The target is the acyl carrier protein of the actinorhodin (Act) minimal polyketide synthase, from Actinomycetes. No design here has been made or tested: structures and outcomes alike are computed, and every effect on binding is a prediction. Residues are numbered sequentially along each chain.

Target sequence: MNTTMTIDELREILVACAGGGDDEDGLRGDISDVTFEELGYDSLALIETAARLRLDHDVVVPDEEIAQLRTPRDLLDRINSQIGV

Starting antibody, VH and VL: VH: EVQLQQSGAELARPGASVKLSCKASGYTFTKHNMQWVKQRPGQGLEWIGAINPETGKTRYIQNFKGKATLTADKSSSTAYMQLSSLASEDSAVYYCARVEYRGDEAMLAYWGQGTSVTVSS VL: DIVMTQSPASLSMAIGEKVTIRCITSTDIESKLNWYQQKPGEPPKLLISEGSIRKPGVPSRFSSSGYGTDFVFTIENMLSEDVADYYCLQTYNYPWTFGGGTKLEIK

Predicted complex (target, then binder):
């Protein structure tokens, strides 16, 4: 079992939380340092992402914390601090 | 500054149990998994397992299932490892260590000072 | 479990010589290999992460390269303070596994 999530795996989760595959084109390329605001993700979309992480990956990121994360890199680092256990 | 302060040396008889502690400071305890590593005298390093302090979930290498029990206390920012049914092969230094992540890379960057456990007849 | 074969098990080198330590993995672990130094009575110290990235404060005479299954750790111009045990660790998959270690001594 891989120890960590990759940026590509996180992309797939973010696409699912944005409501469909058509938005996948907006998340193509290196999104690691693009802000969630620039990617079109508001606090509510990030809270939905937190819920999916909890349900599907057993990773707990509190709503107040995930809403303050700025980039996919920040979120990935936070996910990986607890994934795989 | 991340610091991991481990409990003092333990002397135990065969068949007893000991509970080792690892108090974390300098970071938010519940946001990072805690790892445990064994080193017998004159031997190499052996990964025991990890705990997610937020959820209490654990993972162990097969050899330590039933031997080690990892727990965490959020209110005191302290991780614990209980070793049961102690035998001579359990005499070792035990380390706690916290992972630093960079993207999808993990590394044991922060280590406690180690706790010596001696099992004597 | 990923088997880590570290060689040599011990090595005696003169000051100023080049030290080479190798870690071979049983499966492809990409770059997810770390190198540790351990001196007597101390915990392991992380020197190099991600197969090649030196941690802050680690002298430039320490380096590592490799990807996949074959990794090499090098000390250029050995100094007396480099006497220690050295370990590789893979963090690609659980359970995490260490190499068997290399005891480095002064000749």

### Trial 1: VH 59 and VL 94

Problem: The starting design is the first best design so far. Its mutant carries R59->K in CDR-H2 of VH and Y94->K in CDR-L3 of VL. Does it improve?

Solution: It ranks worse, and the start is kept. VH R59 hydrogen-bonds to the backbone of target G84, while VL Y94 packs on target T3 and G84. The mutant gets no reliable predicted placement, so its new contacts can't be read. Losing the aromatic ring at VL 94 may contribute.

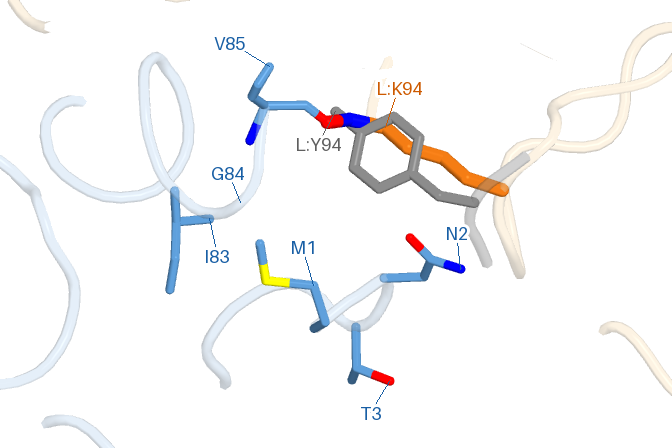
Close-up of VL Y94->K, with the old side chain gray, the new one orange and target residues M1, N2, T3, I83, G84 and V85 blue. In every panel, a dashed line is a polar contact in that particular model; only those that persist from model to model count as bonds in the text.

### Trial 2: VH 31 and 32

Problem: Two neighbors in CDR-H1 of VH both become tyrosine: K31->Y and H32->Y. What happens to the ranking?

Solution: This pair is predicted to weaken binding and is dropped. In the best design so far, VH K31 forms a salt bridge with target E65 and also packs on R78; VH H32 packs on S81. Tyrosine cannot replace the salt bridge, a plausible cost, but the pose is too uncertain to divide the blame.

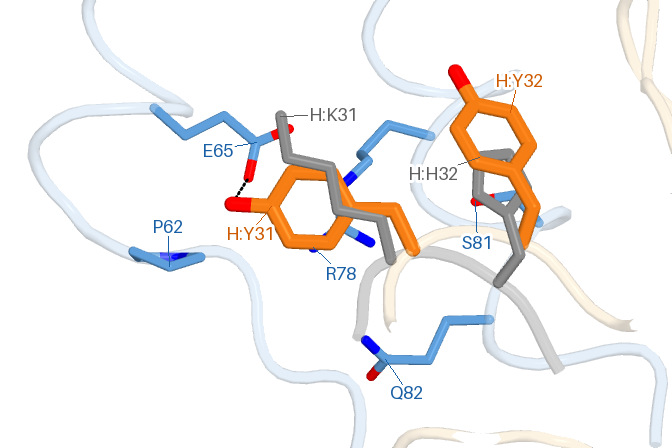
Close-up of VH K31->Y and H32->Y, with target residues P62, E65, R78, S81 and Q82.

### Trial 3: VH 31 and VL 93

Problem: VH K31->Y returns, now with N93->D in CDR-L3 of VL. Is this pairing any better?

Solution: No, the mutant ranks worse and is set aside. VL N93 packs on target M1 and hydrogen-bonds to the backbone of N2. Aspartate is similar in size but adds a negative charge, which may not suit this spot. The salt bridge from VH K31 to E65 is again given up, and the model settles on no dependable pose.

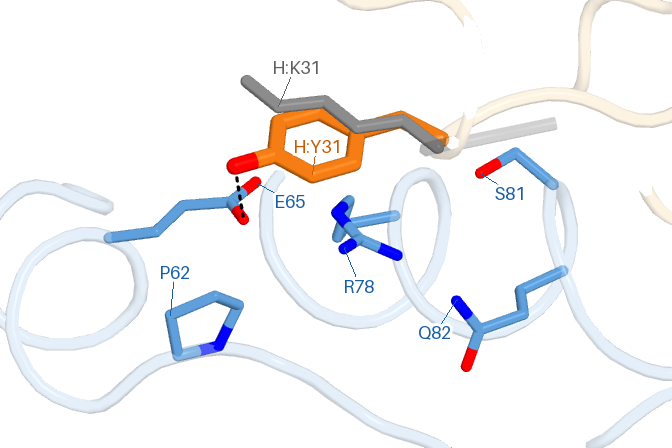
Close-up of VH K31->Y, with target residues P62, E65, R78, S81 and Q82.

### Trial 4: VL 91 and 94

Problem: Both substitutions fall in CDR-L3 of VL: T91->G and Y94->F. Does the lighter loop hold on?

Solution: The mutant is predicted to weaken binding, so the best design so far stands. VL T91 makes a backbone hydrogen bond to target T3, and VL Y94 makes backbone hydrogen bonds with M1 as well as packing on T3 and G84. Glycine and phenylalanine could in principle keep the backbone bonds, so the listed contacts don't explain the loss.

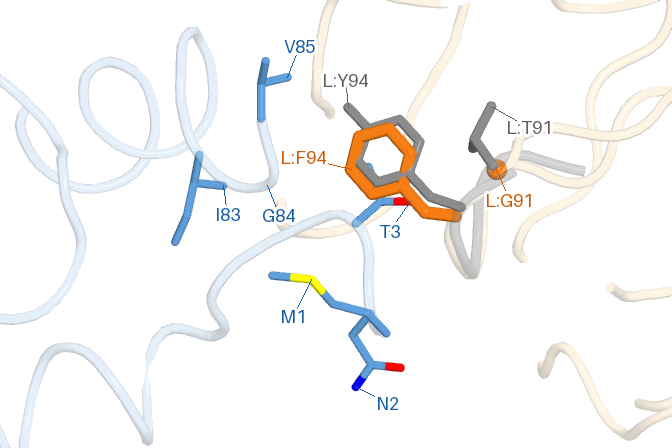
Close-up of VL Y94->F and T91->G laid onto the earlier design's pose, with target residues M1, N2, T3, I83, G84 and V85.

### Trial 5: VH 51 and VL 96

Problem: I51->S in CDR-H2 of VH is joined by W96->R in CDR-L3 of VL. Which way does the ranking move?

Solution: Down: the mutant ranks worse and goes no further. VL W96 packs on target T3 and hydrogen-bonds to it, whereas VH I51 has only slight contact with V85. Trading a broad aromatic side chain for a charged one is the likelier cost, though the two substitutions were not separated.

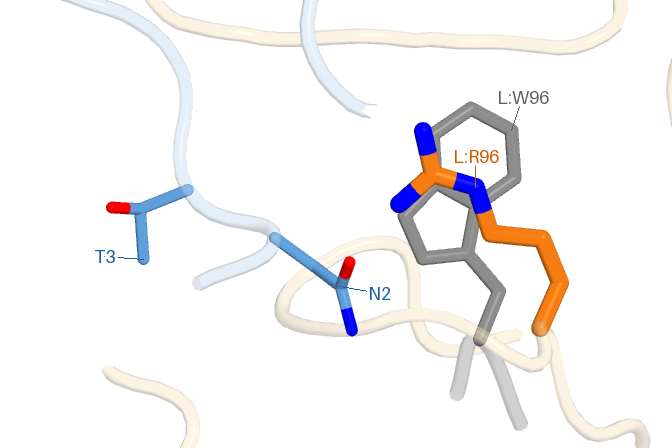
Close-up of VL W96->R, with target residues N2 and T3.

### Trial 6: VH 32 and 33

Problem: In CDR-H1 of VH, H32->Y is combined with N33->G. Can the loop still do its work?

Solution: Apparently not; binding is predicted to weaken, and neither substitution is kept. VH N33 shares backbone hydrogen bonds with target S81, reaches the backbone of Q82 with its side chain, and packs on Q82 and V85. Glycine has no side chain for those last two jobs, which probably hurts. No trustworthy pose shows what replaces them.

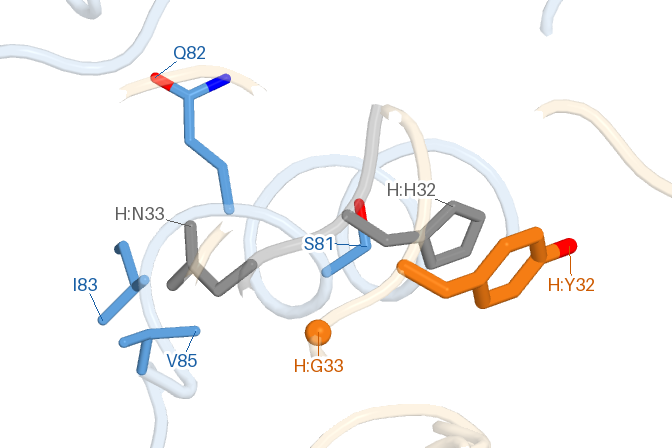
Close-up of VH N33->G and H32->Y, with target residues S81, Q82, I83 and V85.

### Trial 7: VH 50 and 59

Problem: Two aromatic residues enter CDR-H2 of VH through A50->W and R59->F. Does the added bulk help?

Solution: The mutant ranks worse, leaving the best design so far unchanged. VH A50 lies lightly against target V85, and VH R59 hydrogen-bonds to the backbone of G84. Phenylalanine's side chain cannot make that bond, and tryptophan is far larger than alanine. Either could be responsible.

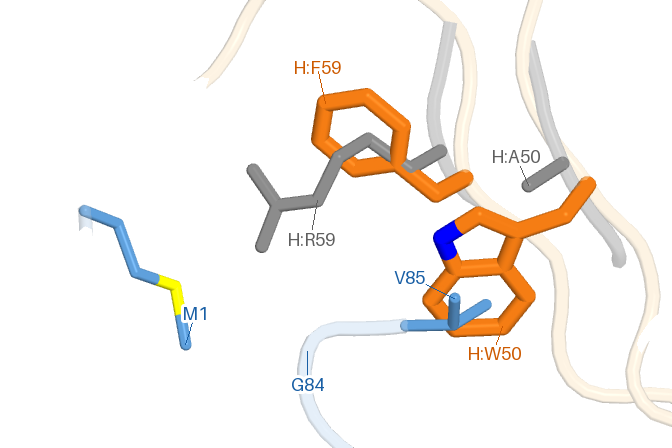
Close-up of VH A50->W and R59->F laid onto the earlier design's pose, with target residues M1, G84 and V85.

### Trial 8: VH 58 and 104, VL 92

Problem: Three loops change together: VH T58->D in CDR-H2, VH D104->K in CDR-H3 and VL Y92->S in CDR-L3. What is the combined effect?

Solution: Binding is predicted to weaken, and all three are discarded. VH D104 and VL Y92 make backbone hydrogen bonds to target T4 and T3, respectively; VH T58 only grazes V85. Since the recorded bonds come from the backbone, side-chain chemistry alone doesn't explain the result.

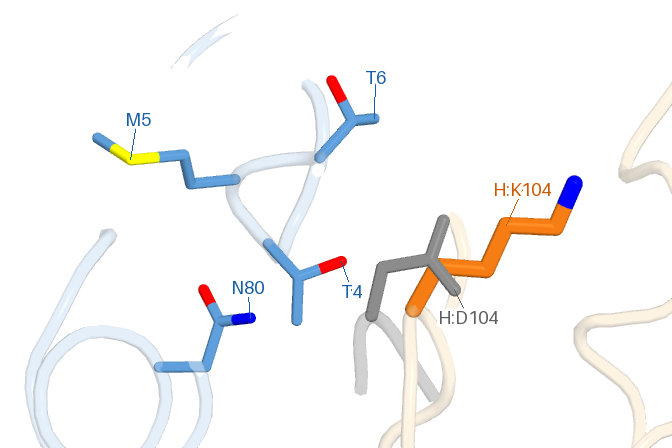
Close-up of VH D104->K laid onto the earlier design's pose, with target residues T4, M5, T6 and N80.

### Trial 9: VH 58 and 103

Problem: VH takes on two larger hydrophobic residues, T58->F in CDR-H2 and G103->L in CDR-H3. Is there a gain?

Solution: The mutant ranks about the same, so the best design so far is retained. VH L103 newly packs on target R73 and L76 while keeping the backbone hydrogen bonds to D77 and N80. VH F58 touches V85 as lightly as before. VH R102 now sits near R73, and that like charge may offset the added packing.

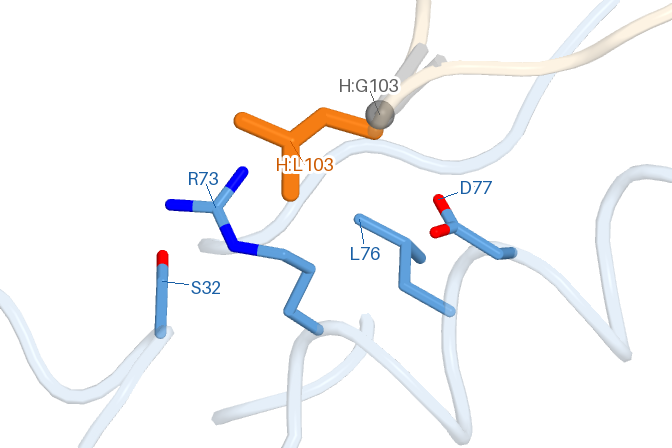
Close-up of VH G103->L, with target residues S32, R73, L76 and D77.

### Trial 10: VH 32 and 54

Problem: H32->S in CDR-H1 and E54->Y in CDR-H2 change VH in two places. Do they suit the target?

Solution: This mutant ranks worse and is not adopted. VH H32 packs on target S81 and VH E54 on V60. Serine offers less surface than histidine, a possible reason, but the predicted pose is unreliable and the effect of E54->Y can't be isolated.

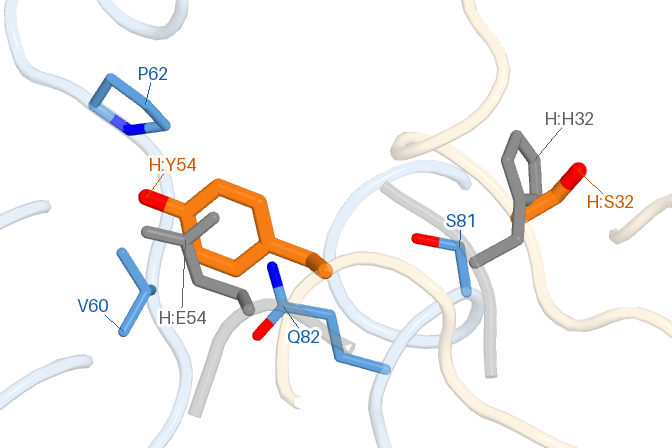
Close-up of VH E54->Y and H32->S, with target residues V60, P62, S81 and Q82.

### Trial 11: VH 31 and 106

Problem: K31->Y in CDR-H1 is tried again, this time beside A106->L in CDR-H3 of VH. Does the new partner matter?

Solution: The mutant ranks far better and becomes the best design so far. VH Y31 still packs on target E65 and R78, though without the salt bridge. VH L106 makes only light contact with T4 and N80. Elsewhere, VH H32 gains a hydrogen bond to S81 and VH N52 one to the backbone of V85. These modest changes don't fully explain so large a gain, and neither substitution can claim it alone.

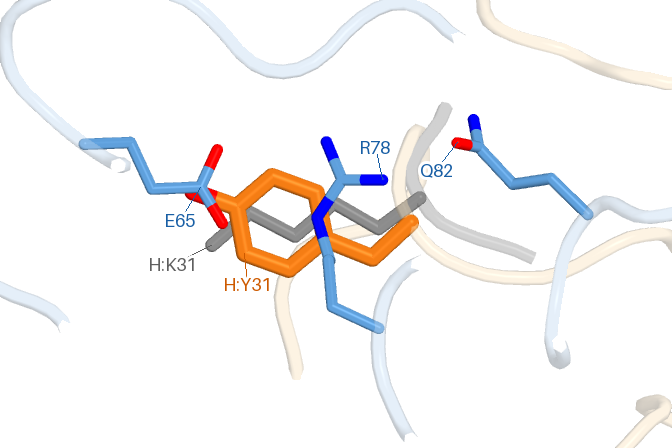
Close-up of VH K31->Y, with target residues E65, R78 and Q82.

### Trial 12: VH 31 and 102

Problem: Starting from that design, VH Y31->L in CDR-H1 meets R102->H in CDR-H3. Better or worse?

Solution: Worse, by prediction, so Y31 and R102 stay. VH L31 still packs on target E65 and R78, and VH H102 gains a hydrogen bond to D77. But backbone hydrogen bonds from VH T30 to Q82 and from VH Y101 to S81 disappear. Their loss may outweigh the gain.

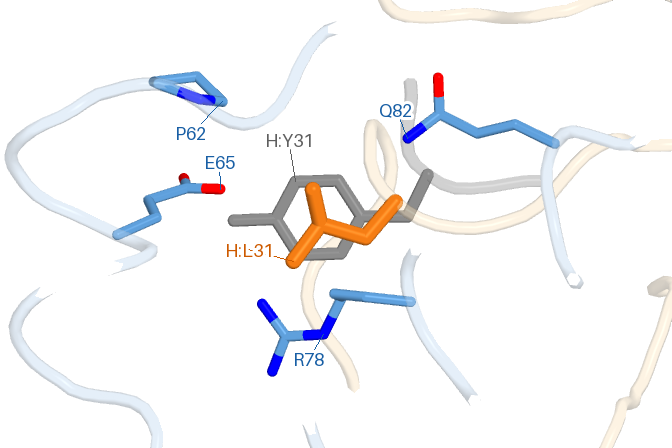
Close-up of VH Y31->L, with target residues P62, E65, R78 and Q82.

### Trial 13: VH 50 and 52

Problem: CDR-H2 of VH receives A50->N and N52->P. How well does the loop tolerate them?

Solution: Poorly: the mutant ranks far worse and is rejected. VH N52 packs on target V85 and hydrogen-bonds to its backbone; A50 has only a glancing contact there. Proline's side chain cannot make N52's hydrogen bond, a likely part of the large loss.

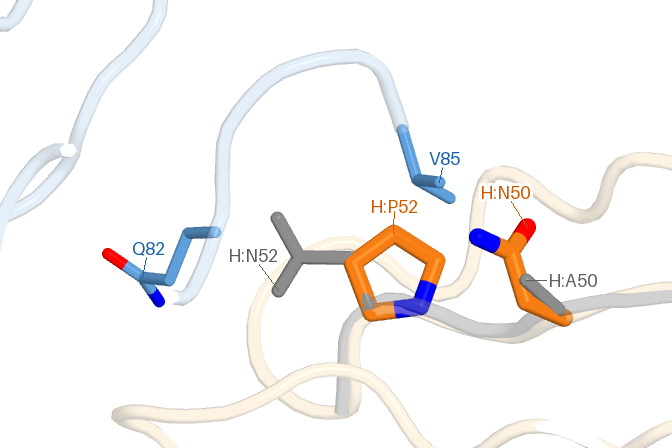
Close-up of VH N52->P and A50->N laid onto the earlier design's pose, with target residues Q82 and V85.

### Trial 14: VH 101 and VL 94

Problem: VH Y101->F in CDR-H3 is paired with VL Y94->R in CDR-L3. Can the interface absorb both?

Solution: Binding is predicted to weaken by a large margin, and the best design so far survives. VH Y101 packs on target T4, D77 and N80; VL Y94 packs on G84 and V85. Arginine removes the ring at VL 94, which may matter. Phenylalanine keeps one at VH 101, so the contacts don't show whether that substitution does harm.

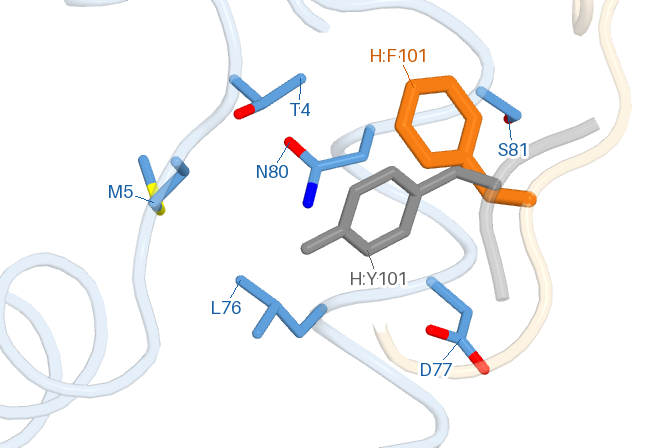
Close-up of VH Y101->F, with target residues T4, M5, L76, D77, N80 and S81.

### Trial 15: VH 51 and 102

Problem: R102->H in CDR-H3 reappears, now with I51->L in CDR-H2 of VH. Does it fare differently?

Solution: It does: the mutant ranks better and is carried forward. VH H102 hydrogen-bonds to target D77, which R102 had hardly touched, and this probably helps. VH L51 is still only lightly against V85, and VH H32 loses its hydrogen bond to S81. With Y31 intact here, suspicion for trial 12 shifts toward Y31->L, though I51->L also differs.

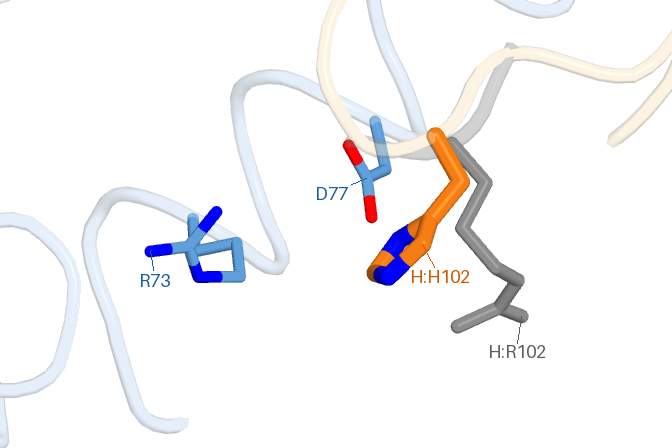
Close-up of VH R102->H, with target residues R73 and D77.

### Trial 16: VH 55, 58 and 99

Problem: Three VH substitutions arrive together: T55->K and T58->S in CDR-H2, and V99->L in CDR-H3. What do they add?

Solution: The mutant is predicted to strengthen binding and becomes the best design so far. VH K55 forms a salt bridge with target D58, hydrogen-bonds to the backbone of D58 and V85, and keeps packing on V60. VH K57 loses its own salt bridge with D58, so the charge pairing moves rather than doubles. VH L99 still packs on S81, and S58 barely meets V85. K55 has the clearest new contacts, but its share is unproven.

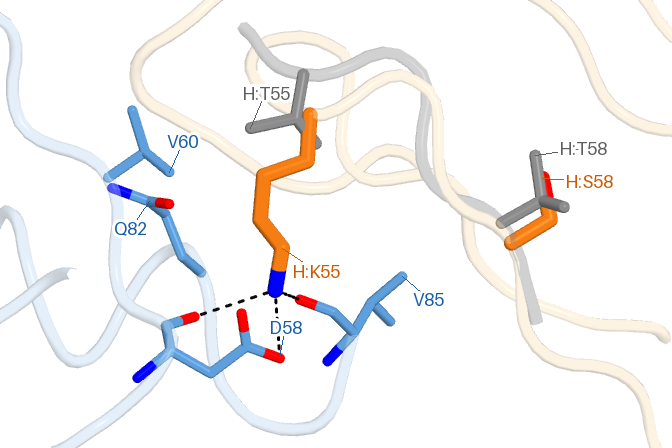
Close-up of VH T55->K and T58->S, with target residues D58, V60, Q82 and V85.

### Trial 17: VH 99 and 103

Problem: In CDR-H3 of VH, L99->G accompanies G103->D. Does the loop keep its grip?

Solution: The mutant ranks far worse, and both substitutions are refused. VH L99 packs on target S81, a contact glycine has no side chain to make. VH G103 lies near R73 and D77, so a new negative charge there could meet attraction and repulsion alike. The pose is too unsure to say more.

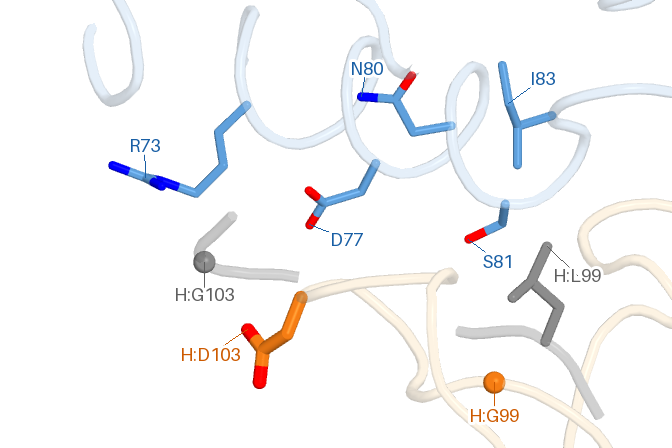
Close-up of VH G103->D and L99->G laid onto the earlier design's pose, with target residues R73, D77, N80, S81 and I83.

### The overall best

The mutant from trial 16 finishes best and ranks far better than the start. It carries K31->Y, I51->L, T55->K, T58->S, V99->L, R102->H and A106->L, all in VH; VL is unchanged.

Final design, VH and VL: VH: EVQLQQSGAELARPGASVKLSCKASGYTFTYHNMQWVKQRPGQGLEWIGALNPEKGKSRYIQNFKGKATLTADKSSSTAYMQLSSLASEDSAVYYCARLEYHGDELMLAYWGQGTSVTVSS VL: DIVMTQSPASLSMAIGEKVTIRCITSTDIESKLNWYQQKPGEPPKLLISEGSIRKPGVPSRFSSSGYGTDFVFTIENMLSEDVADYYCLQTYNYPWTFGGGTKLEIK

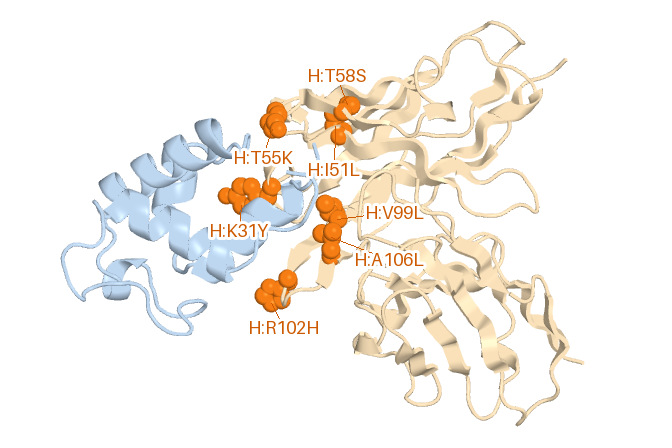
The whole final complex, with the target pale blue, the binder pale orange and the side chains that differ from the start shown as orange spheres.

### What this target wants from a binder

The predictions favor a VH-led interface. At VH 31, an aromatic side chain suits target E65 and R78, but only in the company of A106->L did K31->Y rank better; leucine at 31 came with a loss. VH H32 and N33 are best left alone: every mutant changing them ranks worse, and N33 serves S81, Q82 and V85.

In CDR-H2, the predictions favor a polar, hydrogen-bonding side chain at VH 52, a positive one at 55 facing target D58, and arginine at 59, where lysine and phenylalanine both accompanied losses. In CDR-H3, they favor leucine at 99 and 106, tyrosine at 101 and histidine at 102 near D77. At 103, leucine was neutral in its pair, while aspartate came with a large loss.

In VL, tyrosine at 94 is the safest choice, since lysine, phenylalanine and arginine all appeared in weaker mutants. T91, Y92, N93 and W96 also look worth keeping. Avoid proline at VH 52 and glycine at VH 33 or 99. Most substitutions were tested in company, so these are leads rather than proven single effects.